# Editing a nanobody against a DUF3291 domain-containing protein

The target is a DUF3291 domain-containing protein from Bacteroidota.

Target sequence: MIISTTELRVKDLLQLPLFFRLSKASVEQARRAPGNLQVSVRGTLLSGMTLTAWKDEASMMAYRNSGAHAEAMRNLKKVTRRYRTIWYEADGIPNWKEARQKLLQKPFREF

Starting nanobody, numbered sequentially rather than by an antibody scheme: QVQLQESGGGLVQPGGSLRLSCAASGTTISTNSMGWYRQAPGKERELVASITNDGRTNYAESVEGRFTISRDNVKNTLYLQMNSLKPEDTAMYYCRDFTRNSWGQGTQVTVSS

In silico complex, binder last:
Amino acid sequence: MIISTTELRVKDLLQLPLFFRLSKASVEQARRAPGNLQVSVRGTLLSGMTLTAWKDEASMMAYRNSGAHAEAMRNLKKVTRRYRTIWYEADGIPNWKEARQKLLQKPFREF
Amino acid sequence: QVQLQESGGGLVQPGGSLRLSCAASGTTISTNSMGWYRQAPGKERELVASITNDGRTNYAESVEGRFTISRDNVKNTLYLQMNSLKPEDTAMYYCRDFTRNSWGQGTQVTVSS
Repeated sequence: MIISTTELRVKDLLQLPLFFRLSKASVEQARRAPGNLQVSVRGTLLSGMTLTAWKDEASMMAYRNSGAHAEAMRNLKKVTRRYRTIWYEADGIPNWKEARQKLLQKPFREF
Repeated sequence: QVQLQESGGGLVQPGGSLRLSCAASGTTISTNSMGWYRQAPGKERELVASITNDGRTNYAESVEGRFTISRDNVKNTLYLQMNSLKPEDTAMYYCRDFTRNSWGQGTQVTVSS
């Protein structure tokens, strides 16, 4: 199975409505996507983490490259101060501590 | 230690129905992502149904509308209701706990006249 974990920080308080709208639409898309095994989110007002699990890489990439998620990526600079993501093959769904340890291997992209 | 025990397999005629059960111990399935896989002879094991930790379900195209995944949190048991069974549904069926990365031993389903 494929695990994808993303961490974002919102650009500022003015972007919160658009950020939440884009995030909600992306999460709902993932939950309905073929091959999705789990969607988990956590966060504070200005920071968020998303974990998604997929049966294979093809299922994950089909989700990432379409619909609301593709729209969210096109708006990334507008609503996001910094962003990092990792995806990897795993035998089980990690907890948040394990998922965060994987994310620490990746630098943030700043805007 | 997580243990998953499948039951409810058997021989059934085309068009028939079966309900598979997966009794879980050492884990609480209500908070885990769970799934049913099947493996026919000479084929790879395939995911046929899944239920997320928050209760959303997904199905393989080949079983959509015929199979229903569900769980009973009081009995800590996962189910697969299989309706309108076809010969191509013949396989060993396995329960999986994705959160704990655990598999059951399997139960055989044979659809034959």

All structures and outcomes below are predictions from a structural model, plausible but not verified by experiment.

## Trial 1: R56K

Arg56, in the binder's CDR2, forms a salt bridge with the target's Glu28 and lies against Arg31, close to the like charges of both Arg31 and Arg32. R56K keeps the positive charge but moves it to a small amino group.

The variant ranks far lower than the starting design, and the model cannot place it reliably on the target. Charge alone is evidently not enough. Arginine's flat guanidinium group can stack against another arginine, and lysine may keep the repulsion while losing that fit.

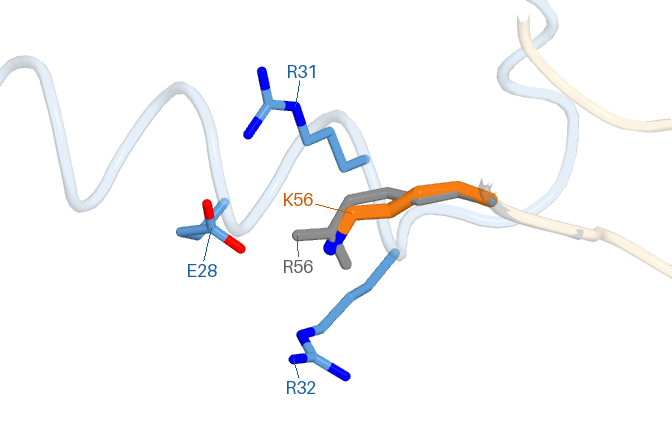
R56K is overlaid on the earlier pose near Glu28, Arg31 and Arg32, with the old side chain gray, the new one orange and target residues blue. These views use one predicted model apiece and draw its polar contacts as dashes; the discussion ignores those that don't recur across predictions.

## Trial 2: R56T

R56T replaces the same arginine, which reaches the target's Glu28 and Arg31, with a short, neutral threonine.

Computed binding drops sharply, and no dependable binding mode emerges. Removing the like charge does not suffice, perhaps because threonine is too small to cover Arg31.

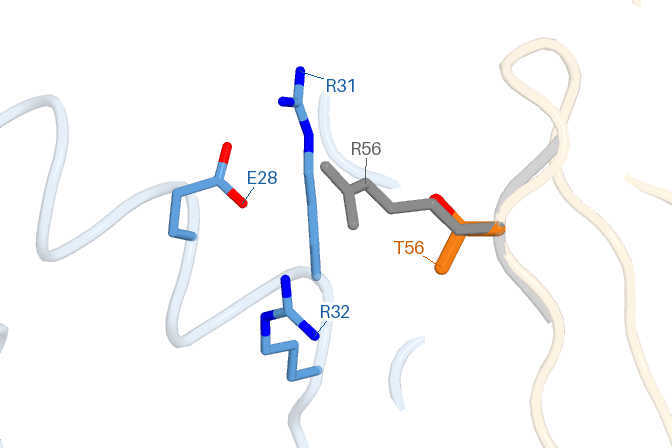
R56T is overlaid on the earlier pose beside the target's Glu28, Arg31 and Arg32.

## Trial 3: T52L

The binder's Thr52, also in CDR2, only grazes the target's Asn36, Leu37 and Gln38. T52L offers a larger, purely hydrophobic side chain.

The variant ranks lower, and its placement is uncertain. A light contact need not mean spare room: leucine may crowd the place where the target's loop runs into a strand.

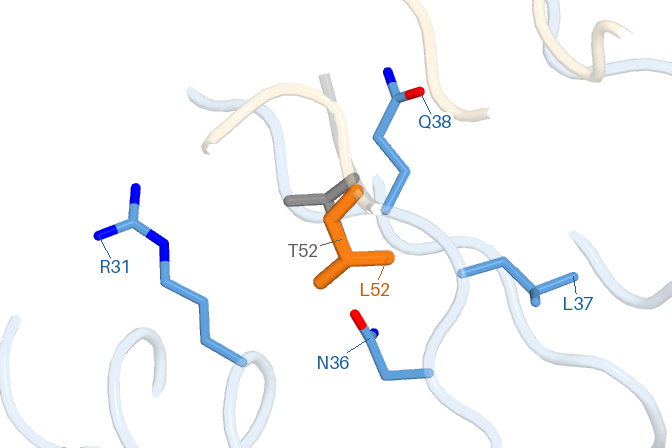
T52L is shown with the target's Arg31, Asn36, Leu37 and Gln38.

## Trial 4: S33L

Ser33, in the binder's CDR1, hydrogen-bonds to Gln38 and to the backbone of Leu37 on that target strand. S33L exchanges its hydroxyl for a branched hydrocarbon.

The modelled interface deteriorates badly, leaving no credible docked arrangement. Leucine's side chain cannot form hydrogen bonds, and its bulk probably holds the strand away.

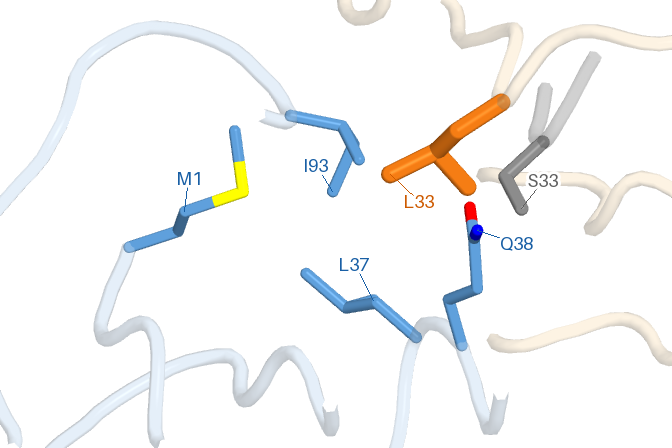
S33L appears among the target's Met1, Leu37, Gln38 and Ile93.

## Trial 5: R56M

With R56M, the binder arginine that pairs with the target's Glu28 and rests against Arg31 becomes a long, flexible, uncharged methionine.

This design ranks far lower, and the model settles on no trustworthy complex. Methionine has reach, but like lysine and threonine it lacks a broad, flat face, which may be what this spot favors.

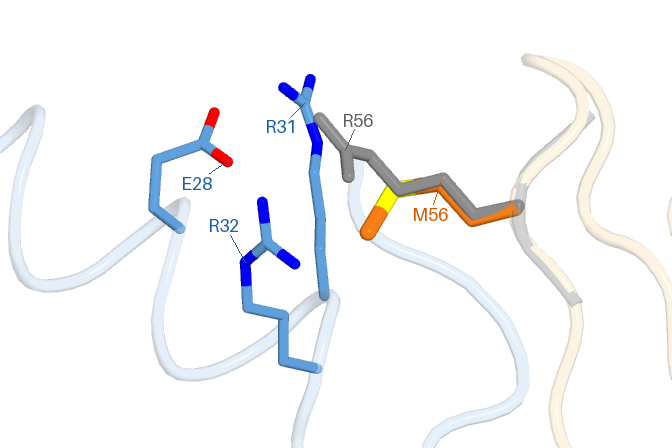
R56M is overlaid on the earlier pose next to the target's Glu28, Arg31 and Arg32.

## Trial 6: N53Y

Asn53 in the binder's CDR2 sits against the target's Gln38. N53Y puts a large aromatic ring in place of its small amide.

Computed binding goes down steeply, with the binder's position left in doubt. There may be too little room for a ring beside the strand, so the starting design remains the best design so far.

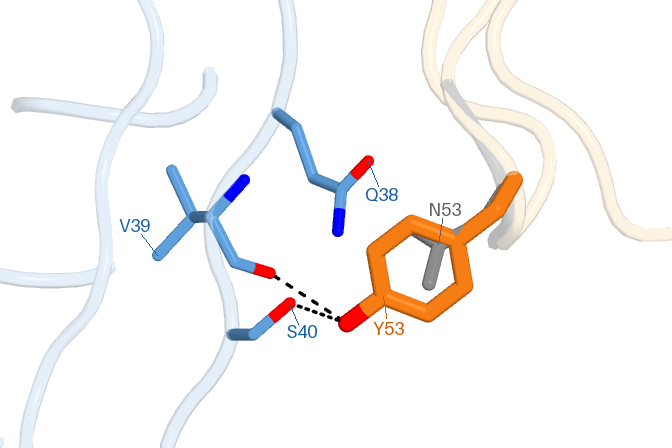
N53Y is shown beside the target's Gln38, Val39 and Ser40.

## Trial 7: T99N

Thr99, in the binder's CDR3, makes only glancing contact with the target's Gln38 and Ile93. T99N supplies a polar side chain with slightly more reach.

The modelled interface improves. Asn99 now hydrogen-bonds to Gln38, a natural pairing because each amide can both donate and accept. That bond probably explains the gain, and T99N is carried forward.

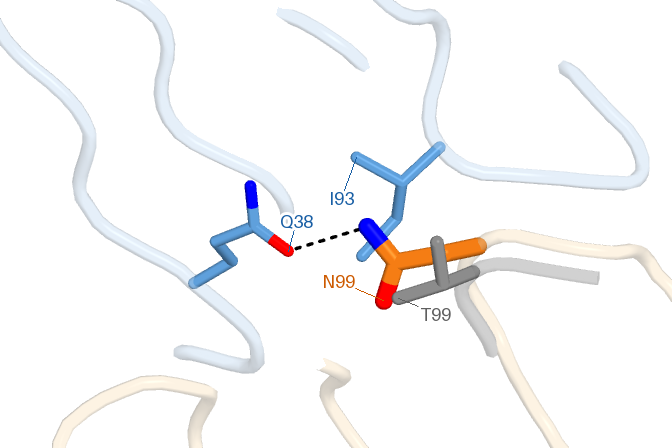
T99N is shown with the target's Gln38 and Ile93.

## Trial 8: F98I

The neighboring binder residue, Phe98, nestles against the target's Met1, Leu37 and Ile93, and its backbone hydrogen-bonds to that of Ile93. F98I keeps it hydrophobic but makes it smaller and branched near the backbone.

The result ranks far below the best design so far and has no well-defined pose. Isoleucine probably cannot span the three hydrophobic residues as the ring does.

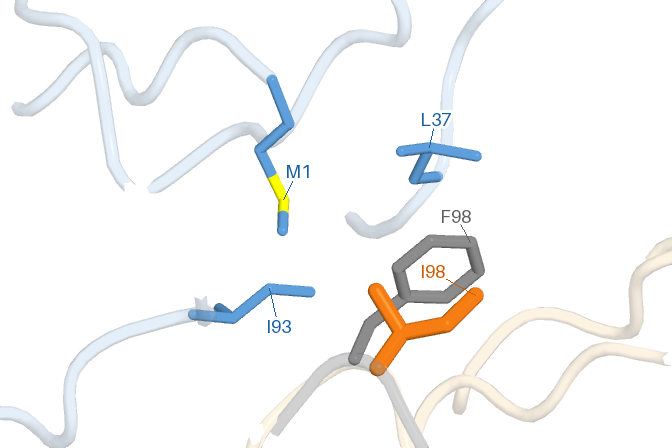
F98I is shown against the target's Met1, Leu37 and Ile93.

## Trial 9: F98W

F98W presents a larger aromatic group to the target patch that Phe98 covers, formed by Met1, Leu37 and Ile93.

Computed binding falls heavily, and the model is unsure where the binder sits. With both a smaller and a larger hydrophobe disfavored, the site appears to select for shape. Tryptophan might also push apart the two hydrogen-bonded backbones.

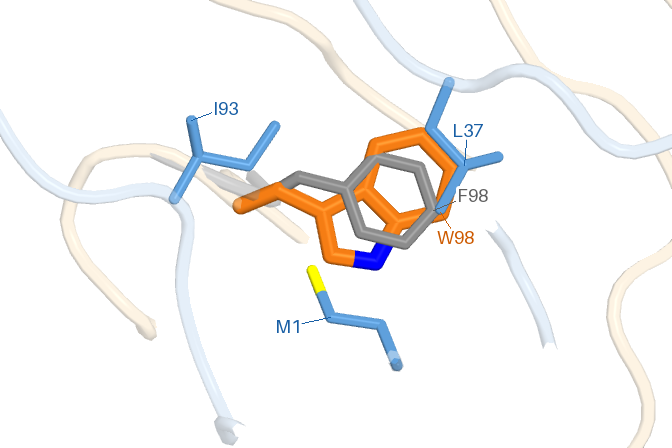
F98W appears beside the target's Met1, Leu37 and Ile93.

## Trial 10: F98K

F98K replaces the binder's ring at Met1, Leu37 and Ile93 of the target with a flexible, positively charged chain.

The modelled interface deteriorates severely, and no convincing complex forms. Lysine would lose the ring's fit and bring a charge into nonpolar surroundings, so Phe98 stays.

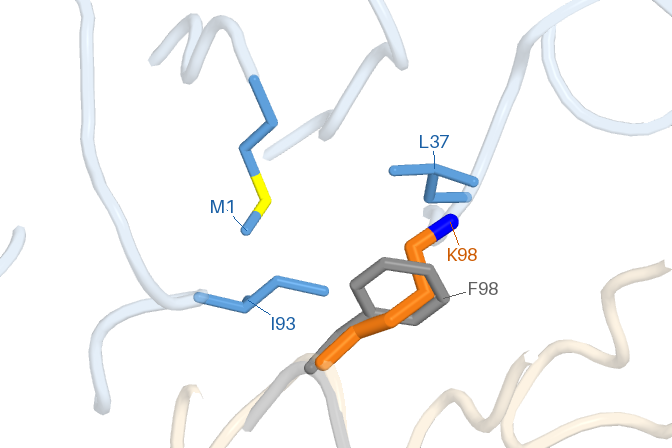
F98K is overlaid on the earlier pose at the target's Met1, Leu37 and Ile93.

## Trial 11: R56F

In the best design so far, which carries T99N, the binder's Arg56 still lies against the target's like-charged Arg31 but no longer shows the salt bridge to Glu28. R56F substitutes a neutral aromatic ring.

The variant ranks higher. Phe56 keeps the contact with Arg31 without the repulsion, and an aromatic face can attract arginine through a cation–π interaction. A preference for flat groups would fit all the residues tried here, although lysine, threonine and methionine were tested without T99N. R56F is kept alongside T99N.

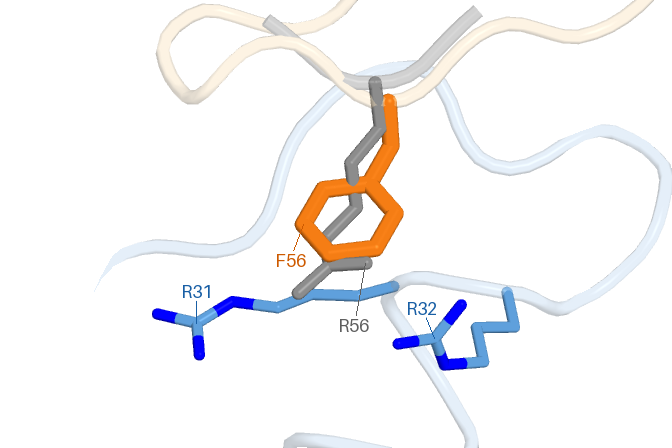
R56F is shown with the target's Arg31 and Arg32.

## Trial 12: N58H

Asn58, in the binder's CDR2, hydrogen-bonds at this stage to the backbone of Gly35 in a target loop. N58H trades its amide for an imidazole ring.

Computed binding is essentially unchanged. His58 instead bonds to the backbone of Arg31 and leans on Arg32, both in the target's helix. The exchange seems roughly even, and Asn58 is retained.

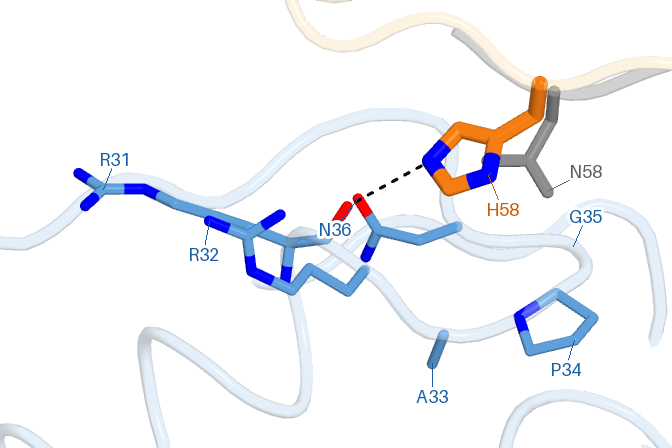
N58H is shown along the target stretch from Arg31 to Asn36.

## Trial 13: D54H

Asp54 in the binder's CDR2 forms a salt bridge with the target's Arg31. D54H swaps the negative charge for a largely neutral ring.

The design ranks far lower. His54 touches Arg31 and hydrogen-bonds to the backbone of the target's Val39, but the salt bridge is gone. The new contacts apparently cannot replace a negative charge beside this arginine.

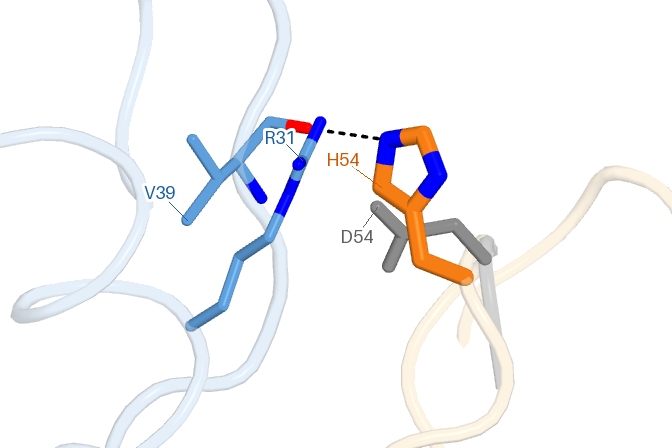
D54H appears with the target's Arg31 and Val39.

## Trial 14: R96Y

The binder's Arg96, in CDR3, hydrogen-bonds to the backbone of Asp91 in a target loop. R96Y offers a neutral ring tipped with a hydroxyl.

Computed binding goes down by a wide margin. Yet Tyr96 also bonds to the Asp91 backbone, and the binder's Asn58 gains a hydrogen bond to the backbone of the target's Asn36. These contacts do not explain the loss, though arginine's positive charge near an acidic residue may matter.

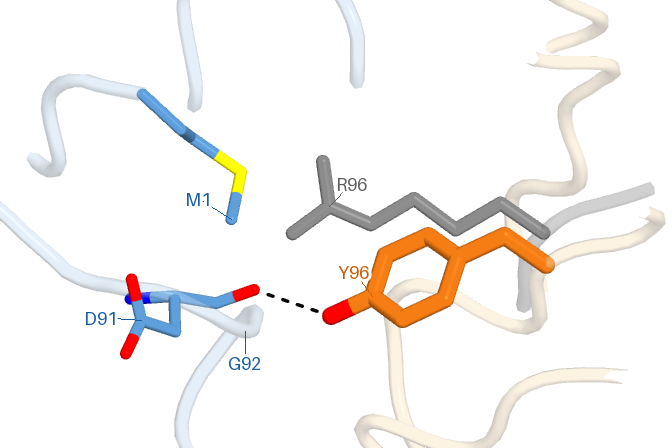
R96Y is shown near the target's Met1, Asp91 and Gly92.

## Trial 15: D54E

D54E lengthens the binder's Asp54, the salt-bridge partner of the target's Arg31, by one methylene group while keeping its charge.

The modelled interface improves. Glu54 maintains the salt bridge, and the binder's Asn58 picks up a hydrogen bond to the backbone of the target's Asn36. That bond also appeared with R96Y, so it is no guarantee of a gain. The longer side chain may meet Arg31 more comfortably and let CDR2 settle. D54E joins R56F and T99N.

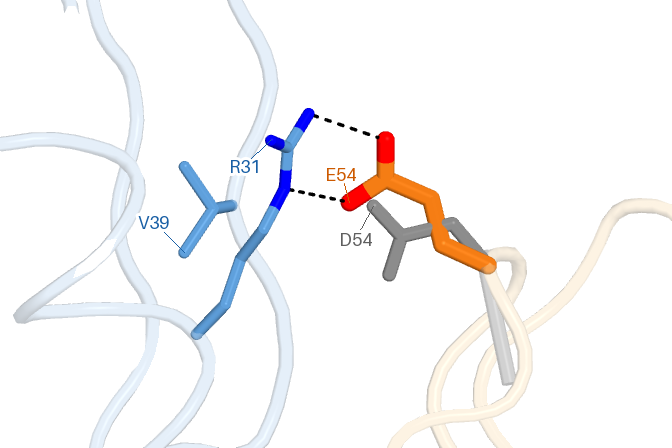
D54E is shown with the target's Arg31 and Val39.

## Trial 16: N58H

With Glu54 in place, the binder's Asn58 hydrogen-bonds to the backbones of the target's Ala33, Gly35 and Asn36 and rests against Pro34. N58H introduces histidine into this new setting.

The variant ranks about level with the best design so far. His58 again bonds to the backbone of the target's Arg31 and contacts Arg32. Giving up several hydrogen bonds costs little here, perhaps because the helix contacts compensate. Asn58 stays.

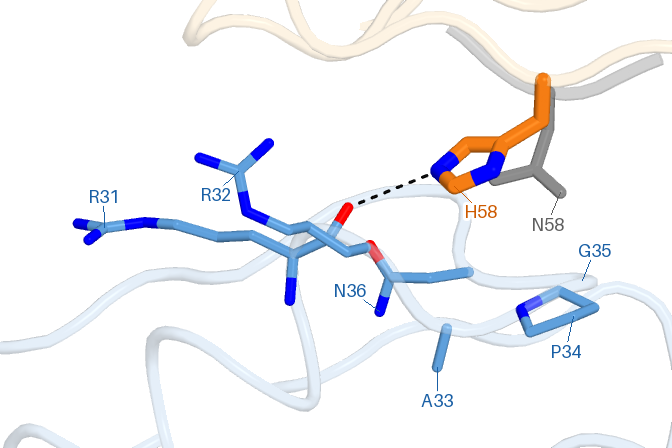
N58H appears beside the target's Arg31, Arg32 and the loop from Ala33 to Asn36.

## Trial 17: S33D

The binder's Ser33 still hydrogen-bonds to the target's Gln38 and Leu37 backbone. S33D keeps the position polar but makes it larger and negatively charged.

Computed binding plunges, and the model finds no reliable placement. Aspartate cannot donate a hydrogen bond as serine does, and its charge would be costly to bury. Taken with S33L, this suggests a tight site suited to a small hydroxyl.

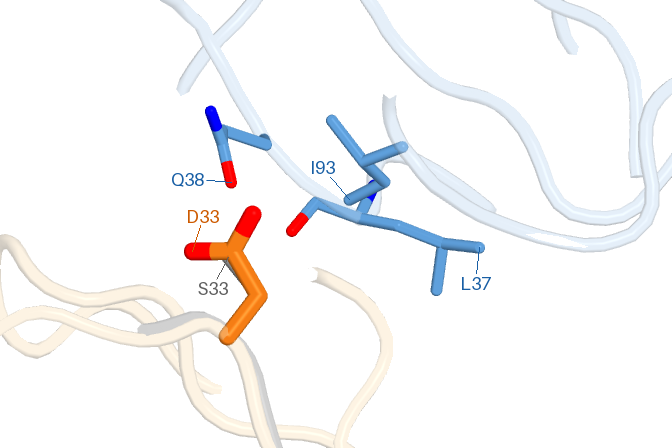
S33D is overlaid on the earlier pose near the target's Leu37, Gln38 and Ile93.

## The resulting design

The best design overall carries D54E+R56F+T99N. It ranks far higher than the starting nanobody, and its interface is predicted with confidence.

Final sequence: QVQLQESGGGLVQPGGSLRLSCAASGTTISTNSMGWYRQAPGKERELVASITNEGFTNYAESVEGRFTISRDNVKNTLYLQMNSLKPEDTAMYYCRDFNRNSWGQGTQVTVSS

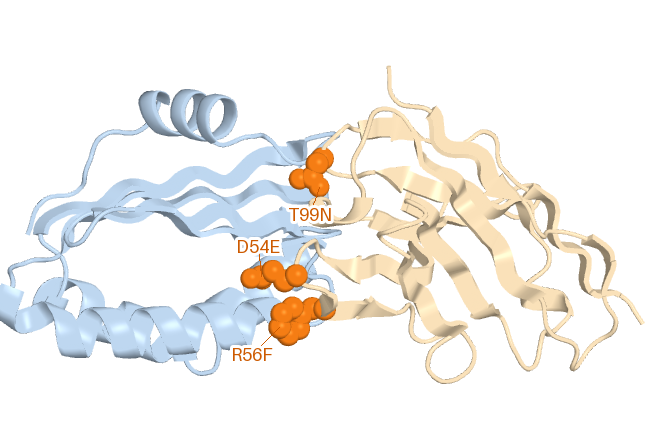
The whole final complex shows the target in pale blue, the binder in pale orange and the side chains that differ from the start as orange spheres.

## What this target wants from a binder

At the target's helix, the predictions favor an acid at binder position 54 to pair with Arg31, glutamate more than aspartate, and a flat aromatic at 56 to cover Arg31 and Arg32. Histidine at 54 and lysine, threonine or methionine at 56 are disfavored. Position 58 accepts either asparagine, which bonds to the adjoining loop, or histidine, which turns toward the helix.

Along the target's Leu37 and Gln38, the model prefers compact polar residues: Ser33 and Asn99 for hydrogen bonds, and Thr52 and Asn53 for a close fit. Added bulk at 33, 52 or 53 and a negative charge at 33 are best avoided.

The hydrophobic patch of Met1, Leu37 and Ile93 favors phenylalanine at binder position 98 over isoleucine, tryptophan or lysine. Near the target's Asp91, arginine at 96 is preferred to tyrosine, even though both make a backbone hydrogen bond. The binder's Asn101 also contacts Asp91 and Gly92, and its framework Leu47 contacts Lys55, but neither was edited, so their preferences remain unknown.